# Remodelling a minibinder against a WXG100 family protein

The target was a WXG100 family type VII secretion target from Actinomycetes.

Target sequence: MPGGGANTDPADLRRLASEIQRAQNDISSSIKRVKSALNSARWDDPARRKFESQLAEMESAISRFTNSAQESSRFLTTKAGQLETFLRT

Starting minibinder: MKLFKKLVKKAVKAKGEEDEFLDDEVLKIVIMVNAIDYGETIFRSLKRMLEALKKSKKISPELREFLIEQIKEAFRKFSKIFKEMLKILSS

The predicted pose of the binder on its target:
């Protein structure tokens, strides 16, 4: 059946929430590994400062995405529960 | 946040759905817009990190290769997440 223009399948909403959480965990681990490598590295030139500046900007963007995604994930999980309750009745 | 929210509201209203459905569709659009905005910044930062690695003359080959690999992995992970979000939110 077409996914319908009006409603989203509760299973798809739960899947999206799960995907966002998993992605958040994976990305955090990658940033930690990069920061650890930079902390132990002997790399001291202007390019390092530019790299770190962009890493910080990306980290800030990921943090904002994560906050938005967590709010969306909680909403999606709540909507999935509401849809399941509605469909049951 | 701007004019886009107005257009979204108008489009959902033309569809003739209830207020509760309107909130759901507006939320999906807001999530998608936010994902696009933050995704653009993330991908631009990844590109600029690669450019910084290219410019460096003093980075060790081992560190350079490690950082390049982390950037490639991040690009793949973000691309996958972005595609999945668009697929689910567009259906």
């Amino acid at each position: 059946m077409p996914g319908g223009g009006a409603n989203t399948d509760p299973a798809d909403l739960r899947r999206l929430a799960s995907e966002i959480q998993r992605a958040q965990n994976d990305i955090s681990s990658s940033i930690k590994r990069v920061k650890s490598a930079l902390n132990s590295a002997r790399w001291d030139d202007p390019a390092r400062r530019k790299f770190e500046s962009q890493l910080a900007e990306m980290e800030s963007a990921i943090s904002r995405f994560t906050n938005s995604a967590q709010e969306s994930s909680r909403f999606l999980t709540t909507k999935a529960g509401q849809l399941e309750t509605f469909l049951r009745t | 946040m701007k004019l886009f929210k107005k257009l979204v509201k108008k489009a959902v209203k033309a569809k003739g759905e209830e207020d509760e459905f309107l909130d759901d569709e507006v939320l999906k659009i807001v999530i998608m817009v936010n994902a696009i905005d933050y995704g653009e910044t993330i991908f631009r930062s990844l590109k600029r990190m690669l450019e910084a690695l290219k410019k460096s003359k003093k980075i060790s080959p081992e560190l350079r290769e490690f950082l390049i690999e982390q950037i490639k992995e991040a690009f793949r992970k973000f691309s996958k997440i972005f595609k999945e979000m668009l697929k689910i939110l567009s259906s």

Every structure and outcome here was predicted by computer from the modelled interface, and none was measured.

## Arg48→Ala and Lys57→Ala

We began with two replacements in the binder. Arg48, in its second helix, rested against the target's Gln54, while Lys57, in the following loop, only grazed the target's Asp45.

The variant came out level in the prediction, so the starting design remained the incumbent, our best so far. The alanines kept the same contacts, suggesting that neither long, charged side chain had contributed much.

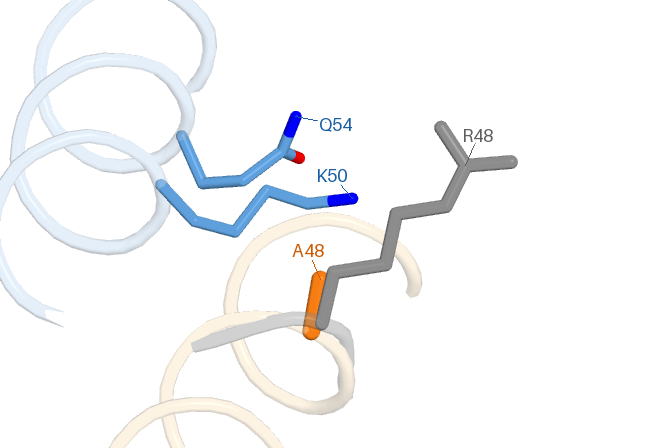
Arg48→Ala beside the target's Lys50 and Gln54, with the old side chain in gray, the new one in orange and target residues in blue. The close-ups each come from a single predicted structure, whose polar contacts are dashed; only those that persist from model to model count as bonds in the text.

## Ile31→Phe and Ser45→Ala

Both of these positions lay in the binder's second helix, where Ile31 touched the target's Ser72 and Ser45 touched its Met58.

Together, the replacements were expected to enhance affinity, and this variant became the incumbent. Phe31 spread across the target's Leu13, Leu16, Phe65, Ser68, Ala69 and Ser72, while Ala45 met its Gln54 as well as Met58. The ring probably filled a largely hydrophobic patch, and alanine suits both a helix and a methionine neighbor, but their contributions could not be separated.

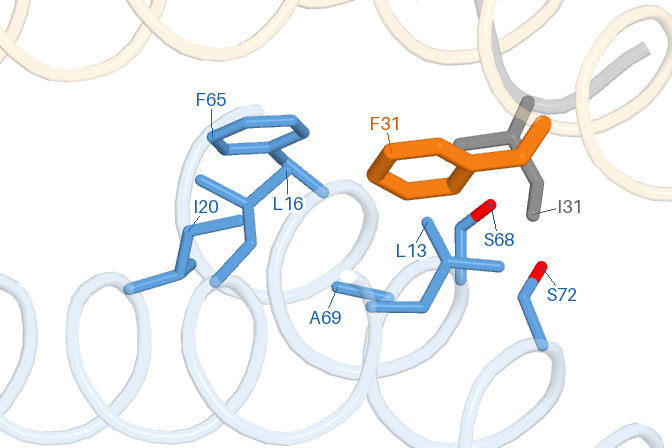
Ile31→Phe among target residues including Leu13, Leu16, Phe65 and Ser72.

## Phe4→Leu and Leu27→Gln

Phe4, in the binder's first helix, had no lasting contact with the target. Leu27, in the second, lay against the target's Ser72, Phe75 and Leu76.

Predicted affinity hardly moved, and the incumbent stayed. Leu4 remained out of contact, and Gln27 kept only the target's Phe75, so the leucine's broader packing seemed dispensable.

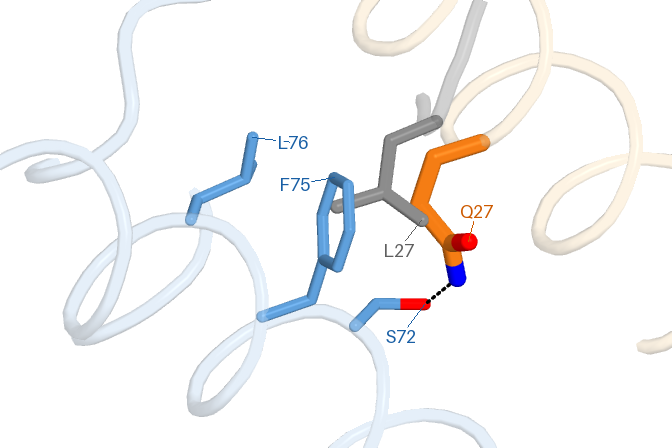
Leu27→Gln beside the target's Ser72, Phe75 and Leu76.

## Leu27→Val and Ile59→Met

Here binder Leu27, facing the target's Ser72, Phe75 and Leu76, was shortened. Binder Ile59, a loop residue against the target's Trp43, became methionine.

The prediction was essentially a tie, and neither replacement was kept. Both new side chains retained their predecessors' partners, as we might expect from exchanging similar hydrophobic residues.

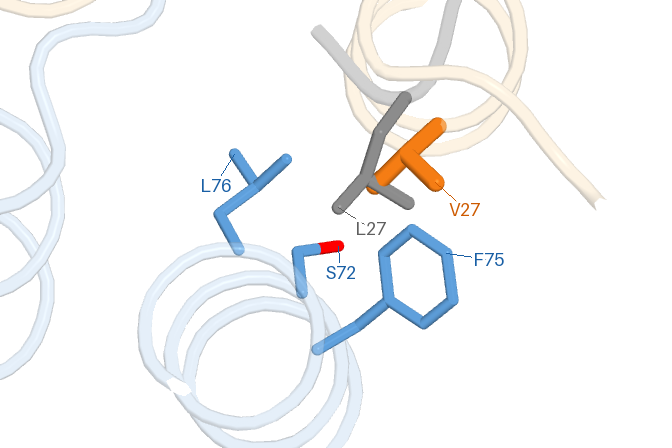
Leu27→Val with the target's Ser72, Phe75 and Leu76.

## Phe78→Lys and Glu84→Ile

In the binder's third helix, Phe78 nestled against the target's Ile27 and Ile62. Glu84 touched the target's Leu16 and sat near the like charge of its Glu19.

This variant came out far behind in the prediction and was dropped. Lys78 scarcely reached the target's Ile27, although Ile84 lay against its Leu16, Glu19 and Ile20. Putting a charge where a ring had sat between hydrophobic side chains was the likelier cost, though it was not tested alone.

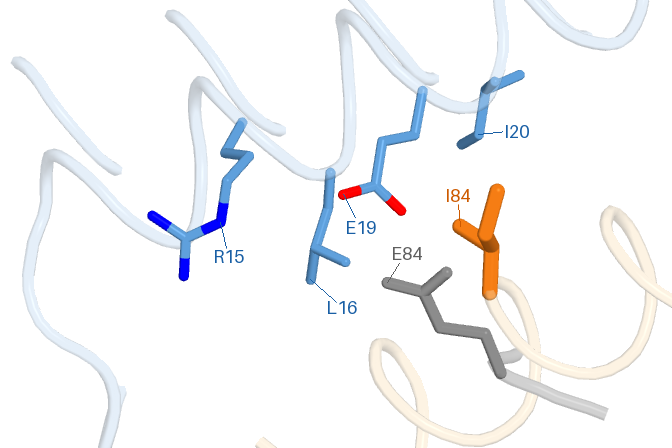
Glu84→Ile near the target's Arg15, Leu16, Glu19 and Ile20.

## Asp24→His and Leu63→Met

Asp24, in the binder's second helix, brushed the target's Pro10 and Leu76. Leu63, in the third, leaned on the target's Trp43.

The pair was expected to reduce affinity, so the incumbent held. His24 settled against the target's Thr8 and Leu76, while Met63 left its Trp43 for Ala37 and Ala41. Two small alanines may have been poor compensation for a broad tryptophan ring.

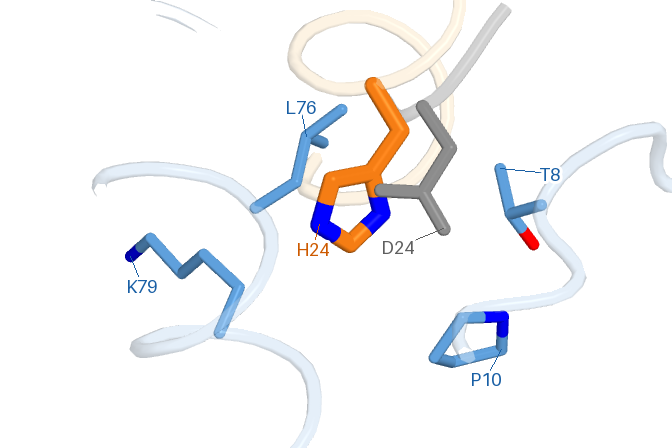
Asp24→His near the target's Thr8, Pro10, Leu76 and Lys79.

## Ile42→Arg and Glu84→Arg

Arginine went in at two binder positions: Ile42, in the second helix against the target's Ala61 and Ile62, and Glu84, beside the target's Leu16 and Glu19.

A large loss of affinity was predicted, and the variant was discarded. Arg42 traded its old partners for the target's Met58. Arg84 formed a salt bridge with the target's Glu19 but also approached its positive Arg15. The bridge probably could not offset that repulsion and a charge on the hydrophobic face.

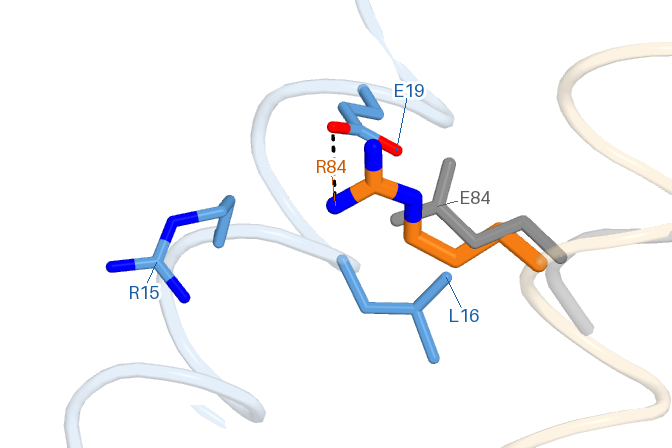
Glu84→Arg with the target's Arg15, Leu16 and Glu19.

## Tyr38→Ile and Ala45→Tyr

Along the binder's second helix, Tyr38 lay on the target's Arg64 and Phe65, and Ala45 on its Gln54 and Met58.

In the prediction, the variant came out behind the incumbent, which stayed. Ile38 kept both partners. Tyr45 touched the target's Glu57 and Met58, while nearby binder Thr41 lost the target's Glu57 and Ala61. A bulky ring at position 45 may have crowded this stretch.

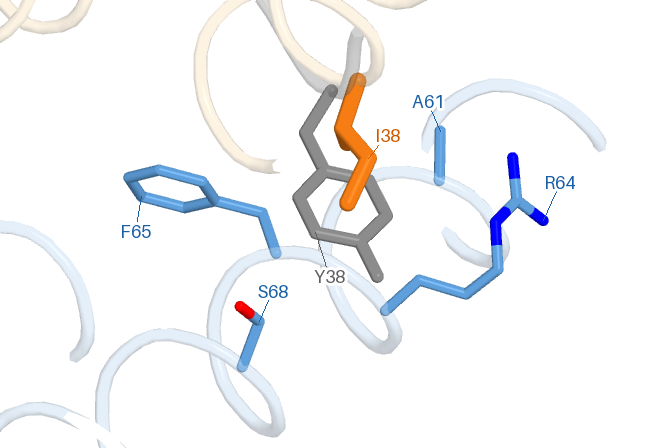
Tyr38→Ile beside the target's Ala61, Arg64, Phe65 and Ser68.

## Leu27→Gln and Arg48→Gln

Next came two glutamines in the binder, replacing Leu27, against the target's Ser72, Phe75 and Leu76, and Arg48, against its Lys50 and Gln54.

These were expected neither to help nor to hurt appreciably, and were not kept. Gln27 again held only the target's Phe75, and Gln48 preserved the arginine's contacts. Both positions appeared tolerant.

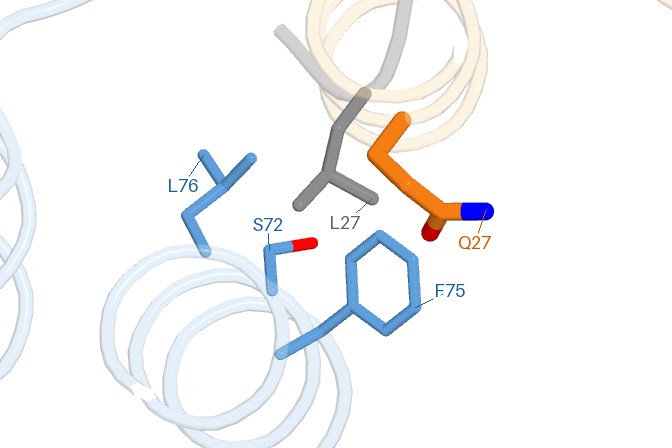
Leu27→Gln next to the target's Ser72, Phe75 and Leu76.

## Leu22→Tyr and Leu63→Thr

Leu22, in a binder loop, just skimmed the target's Lys79, while binder Leu63 rested on the target's Trp43.

This combination was expected to hurt, leaving the incumbent in place. Tyr22 found no stable partner, and Thr63 made only glancing contact with the target's Ala41. The short, polar threonine probably could not cover the tryptophan as leucine had.

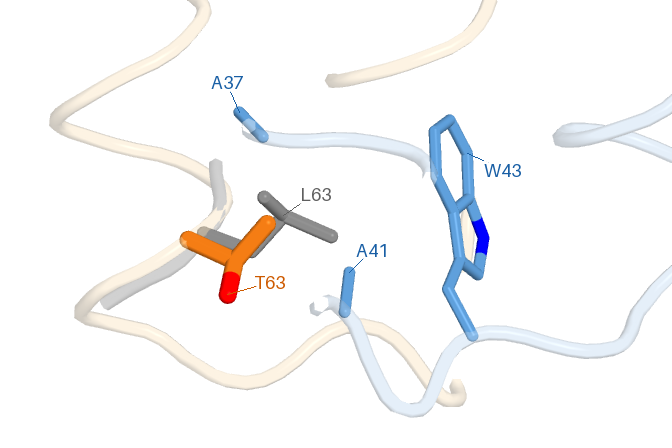
Leu63→Thr near the target's Ala37, Ala41 and Trp43.

## Lys57→Tyr and Leu63→Met

This variant changed binder Lys57, at the fringe of the target's Asp45, along with binder Leu63, on the target's Trp43.

It came out behind in the prediction and was set aside. Tyr57 stayed peripheral, and Met63 again moved to the target's Ala37 and Ala41. Every replacement of Leu63 had now given up the tryptophan contact in a variant predicted to be weaker, which implicated that loss without isolating it.

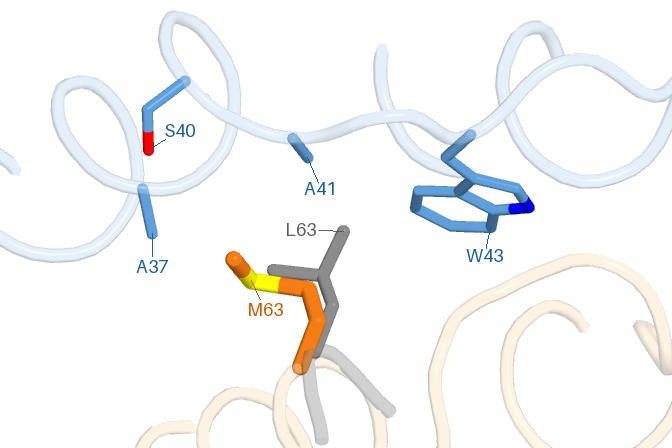
Leu63→Met with the target's Ala37, Ser40, Ala41 and Trp43.

## Ala45→Gly and Phe66→Leu

Binder Ala45 touched the target's Gln54 and Met58. Phe66, in the binder's third helix, covered the target's Arg33, Val34 and Ala37.

The replacements were expected to reduce affinity sharply, and the incumbent stood. Gly45 barely met the target's Gln54, and Leu66 only brushed its Ala37. Both had probably left gaps, and glycine may also have loosened the helix.

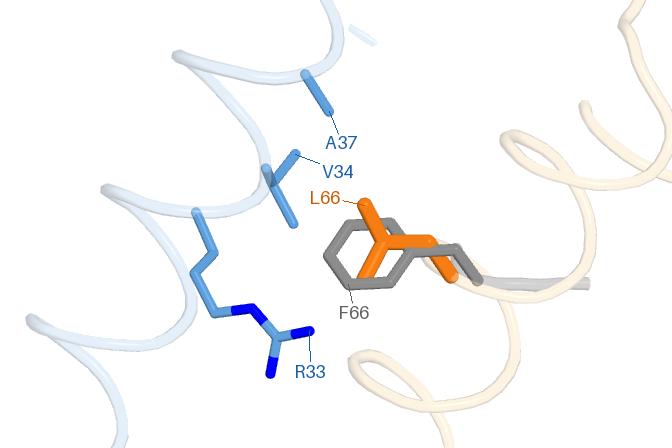
Phe66→Leu opposite the target's Arg33, Val34 and Ala37.

## Ala52→Gly and Leu53→Met

These neighbors sat late in the binder's second helix, Ala52 against the target's Ala47, Lys50 and Phe51, and Leu53 against its Trp43 and Phe51.

The prediction put the variant behind, so it was not carried forward. Gly52 retained just a faint touch on the target's Ala47, and Met53 kept its Phe51 but lost Trp43. Thinner packing around those aromatic rings was a plausible cause.

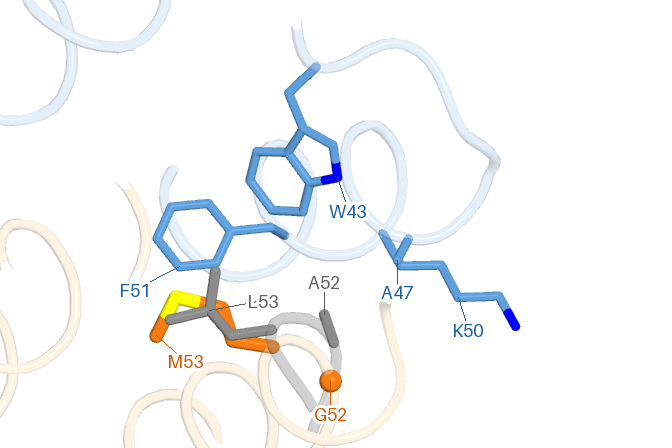
Ala52→Gly and Leu53→Met beside the target's Trp43, Ala47, Lys50 and Phe51.

## Tyr38→Ile and Ala74→Ile

We returned to binder Tyr38, on the target's Arg64 and Phe65. This time it changed together with Ala74, in the binder's third helix, which hardly reached the target's Ile27.

The variant came out ahead in the prediction and became the incumbent. Ile38 added the target's Ala61, and Ile74 reached its Ile27, Ser30 and Met58, although binder Phe31 lost the target's Leu16. The larger side chain at 74 probably filled space that alanine had left empty. Because Ile38 had also appeared in a variant that fell behind, its own contribution remained uncertain.

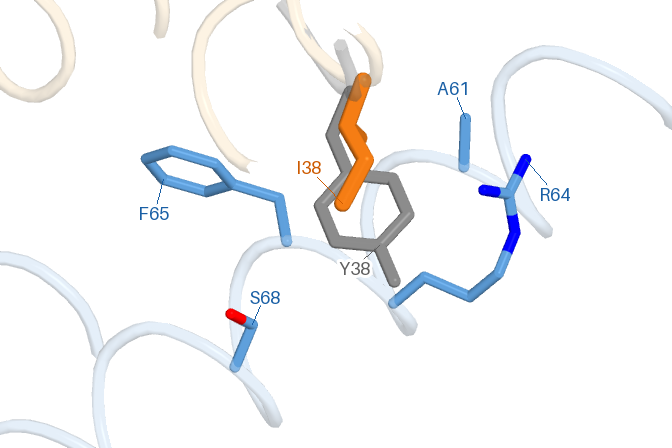
Tyr38→Ile with the target's Ala61, Arg64, Phe65 and Ser68.

## Met49→Phe and Ile88→Arg

Met49, in the binder's second helix, fitted among the target's Phe51, Gln54, Leu55 and Met58. Ile88, late in the third, touched the target's Asp12 and Leu16.

This pair was expected to hurt badly and was dropped. Phe49 kept the same partners, and Arg88, still on the target's Leu16, formed salt bridges with its Asp12 and Glu19 while nearing Arg15. The contacts offered no clear explanation, though binder Thr41 and Ala45 lost packing, hinting that the rigid ring fitted less well than flexible methionine.

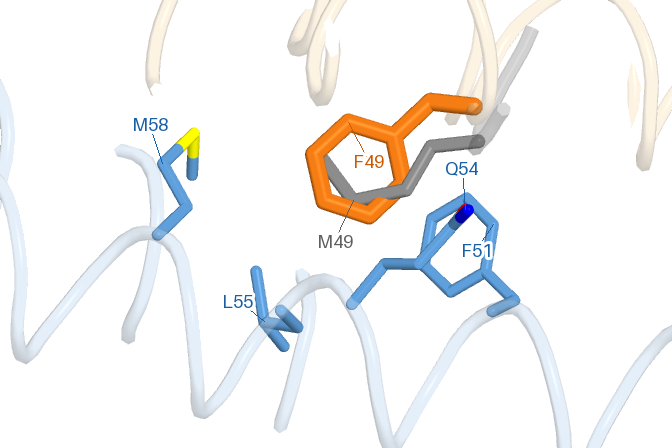
Met49→Phe among the target's Phe51, Gln54, Leu55 and Met58.

## Gln70→Glu and Ile81→Val

In the binder's third helix, Gln70 hydrogen-bonded to the target's Arg33 and touched its Val34. Ile81 lay against the target's Ile20, Ala23 and Phe65.

Expected affinity was about the same, and the incumbent remained. Glu70 made a salt bridge with the target's Arg33 and a hydrogen bond with its Ser30, while Val81 lost the target's Phe65. Either the effects cancelled or neither mattered much.

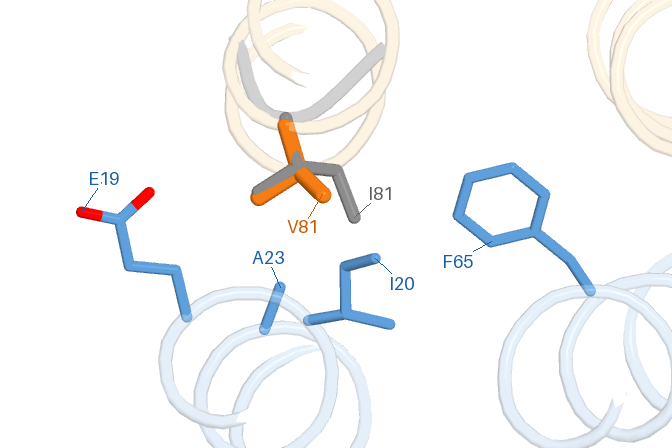
Ile81→Val near the target's Glu19, Ile20, Ala23 and Phe65.

## Ile42→Tyr and Ala52→Asp

Binder Ile42 sat against the target's Ala61 and Ile62, and binder Ala52 against its Lys50 and Phe51.

The variant finished far behind in the prediction and went no further. Tyr42 shifted to the target's Met58 and Ile62, while Asp52 only grazed its Ala47, Lys50 and Phe51. A charge beside the phenylalanine, or a hydroxyl among hydrophobic residues, could each have been costly.

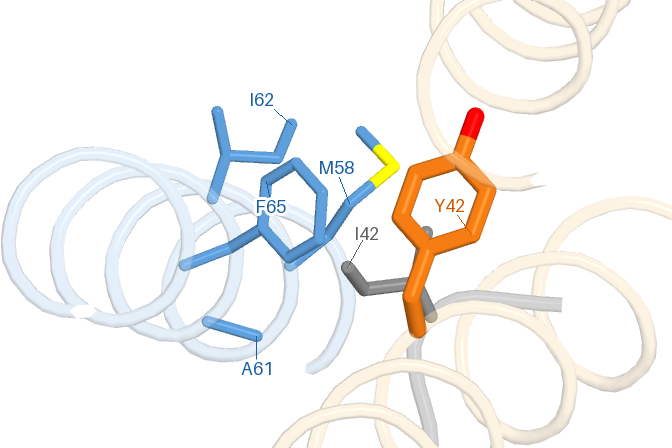
Ile42→Tyr with the target's Met58, Ala61, Ile62 and Phe65.

## Ile42→Phe and Gln70→Tyr

Aromatic rings replaced binder Ile42, on the target's Ala61 and Ile62, and binder Gln70, which touched the target's Val34 and hydrogen-bonded to its Arg33.

The prediction showed no real difference, so the incumbent stayed. Tyr70 gave up the hydrogen bond but lay along the target's Ser30, Arg33 and Val34. Phe42 had the same partners as Tyr42, suggesting that the earlier loss came from the hydroxyl or Asp52 more than from ring size.

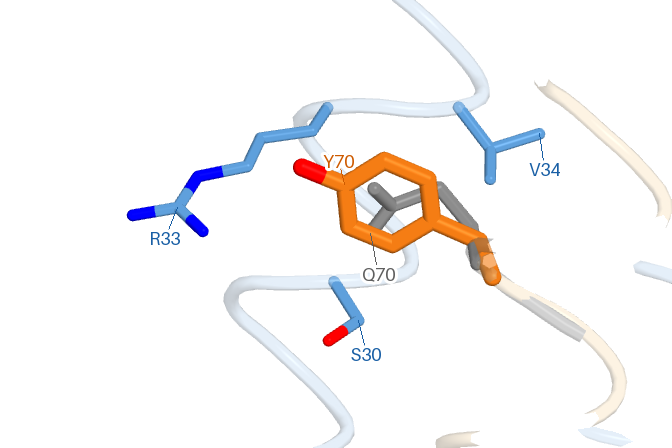
Gln70→Tyr against the target's Ser30, Arg33 and Val34.

## The resulting design and its lessons

The best design carried Ile31→Phe, Tyr38→Ile, Ser45→Ala and Ala74→Ile. It came out far ahead of the start in the prediction, with a confidently modelled interface.

Final minibinder: MKLFKKLVKKAVKAKGEEDEFLDDEVLKIVFMVNAIDIGETIFRALKRMLEALKKSKKISPELREFLIEQIKEIFRKFSKIFKEMLKILSS

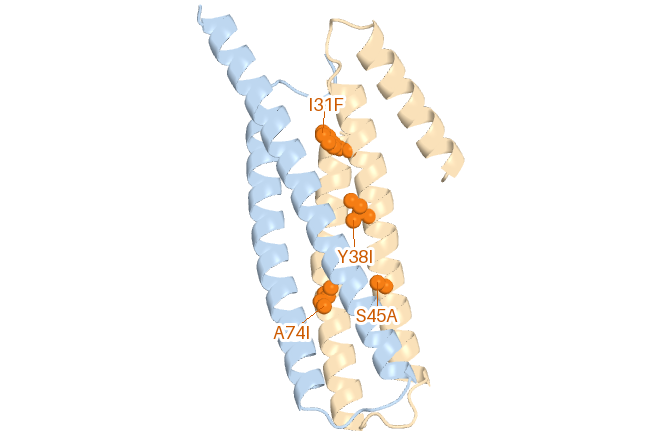
The final complex, with the target in pale blue, the binder in pale orange and side chains that differ from the start as orange spheres.

So what did this target want? With replacements always arriving in pairs, these lessons remained inferences. The predictions favored close hydrophobic packing by the binder's second and third helices. That meant an aromatic ring at binder position 31, near the target's Ser72, and isoleucine at 74, reaching its Ile27 and Met58, accompanied by Ile38. They favored keeping binder Leu53 and Leu63 on the target's Trp43, flexible Met49 by its Phe51, Phe66 over its Ala37, and Phe78 and Ile88 on its hydrophobic face. Binder position 42 seemed to need a nonpolar side chain, and positions 45 and 52 suited alanine. Binder positions 27, 48 and 70 were forgiving.

The predictions disfavored variants with glycine at binder positions 45 or 52, a bulky ring at 45, or a charge at 42, 52, 78 or 88. No variant that introduced a salt bridge through a replacement came out ahead, so well-fitted nonpolar side chains looked the more promising choice.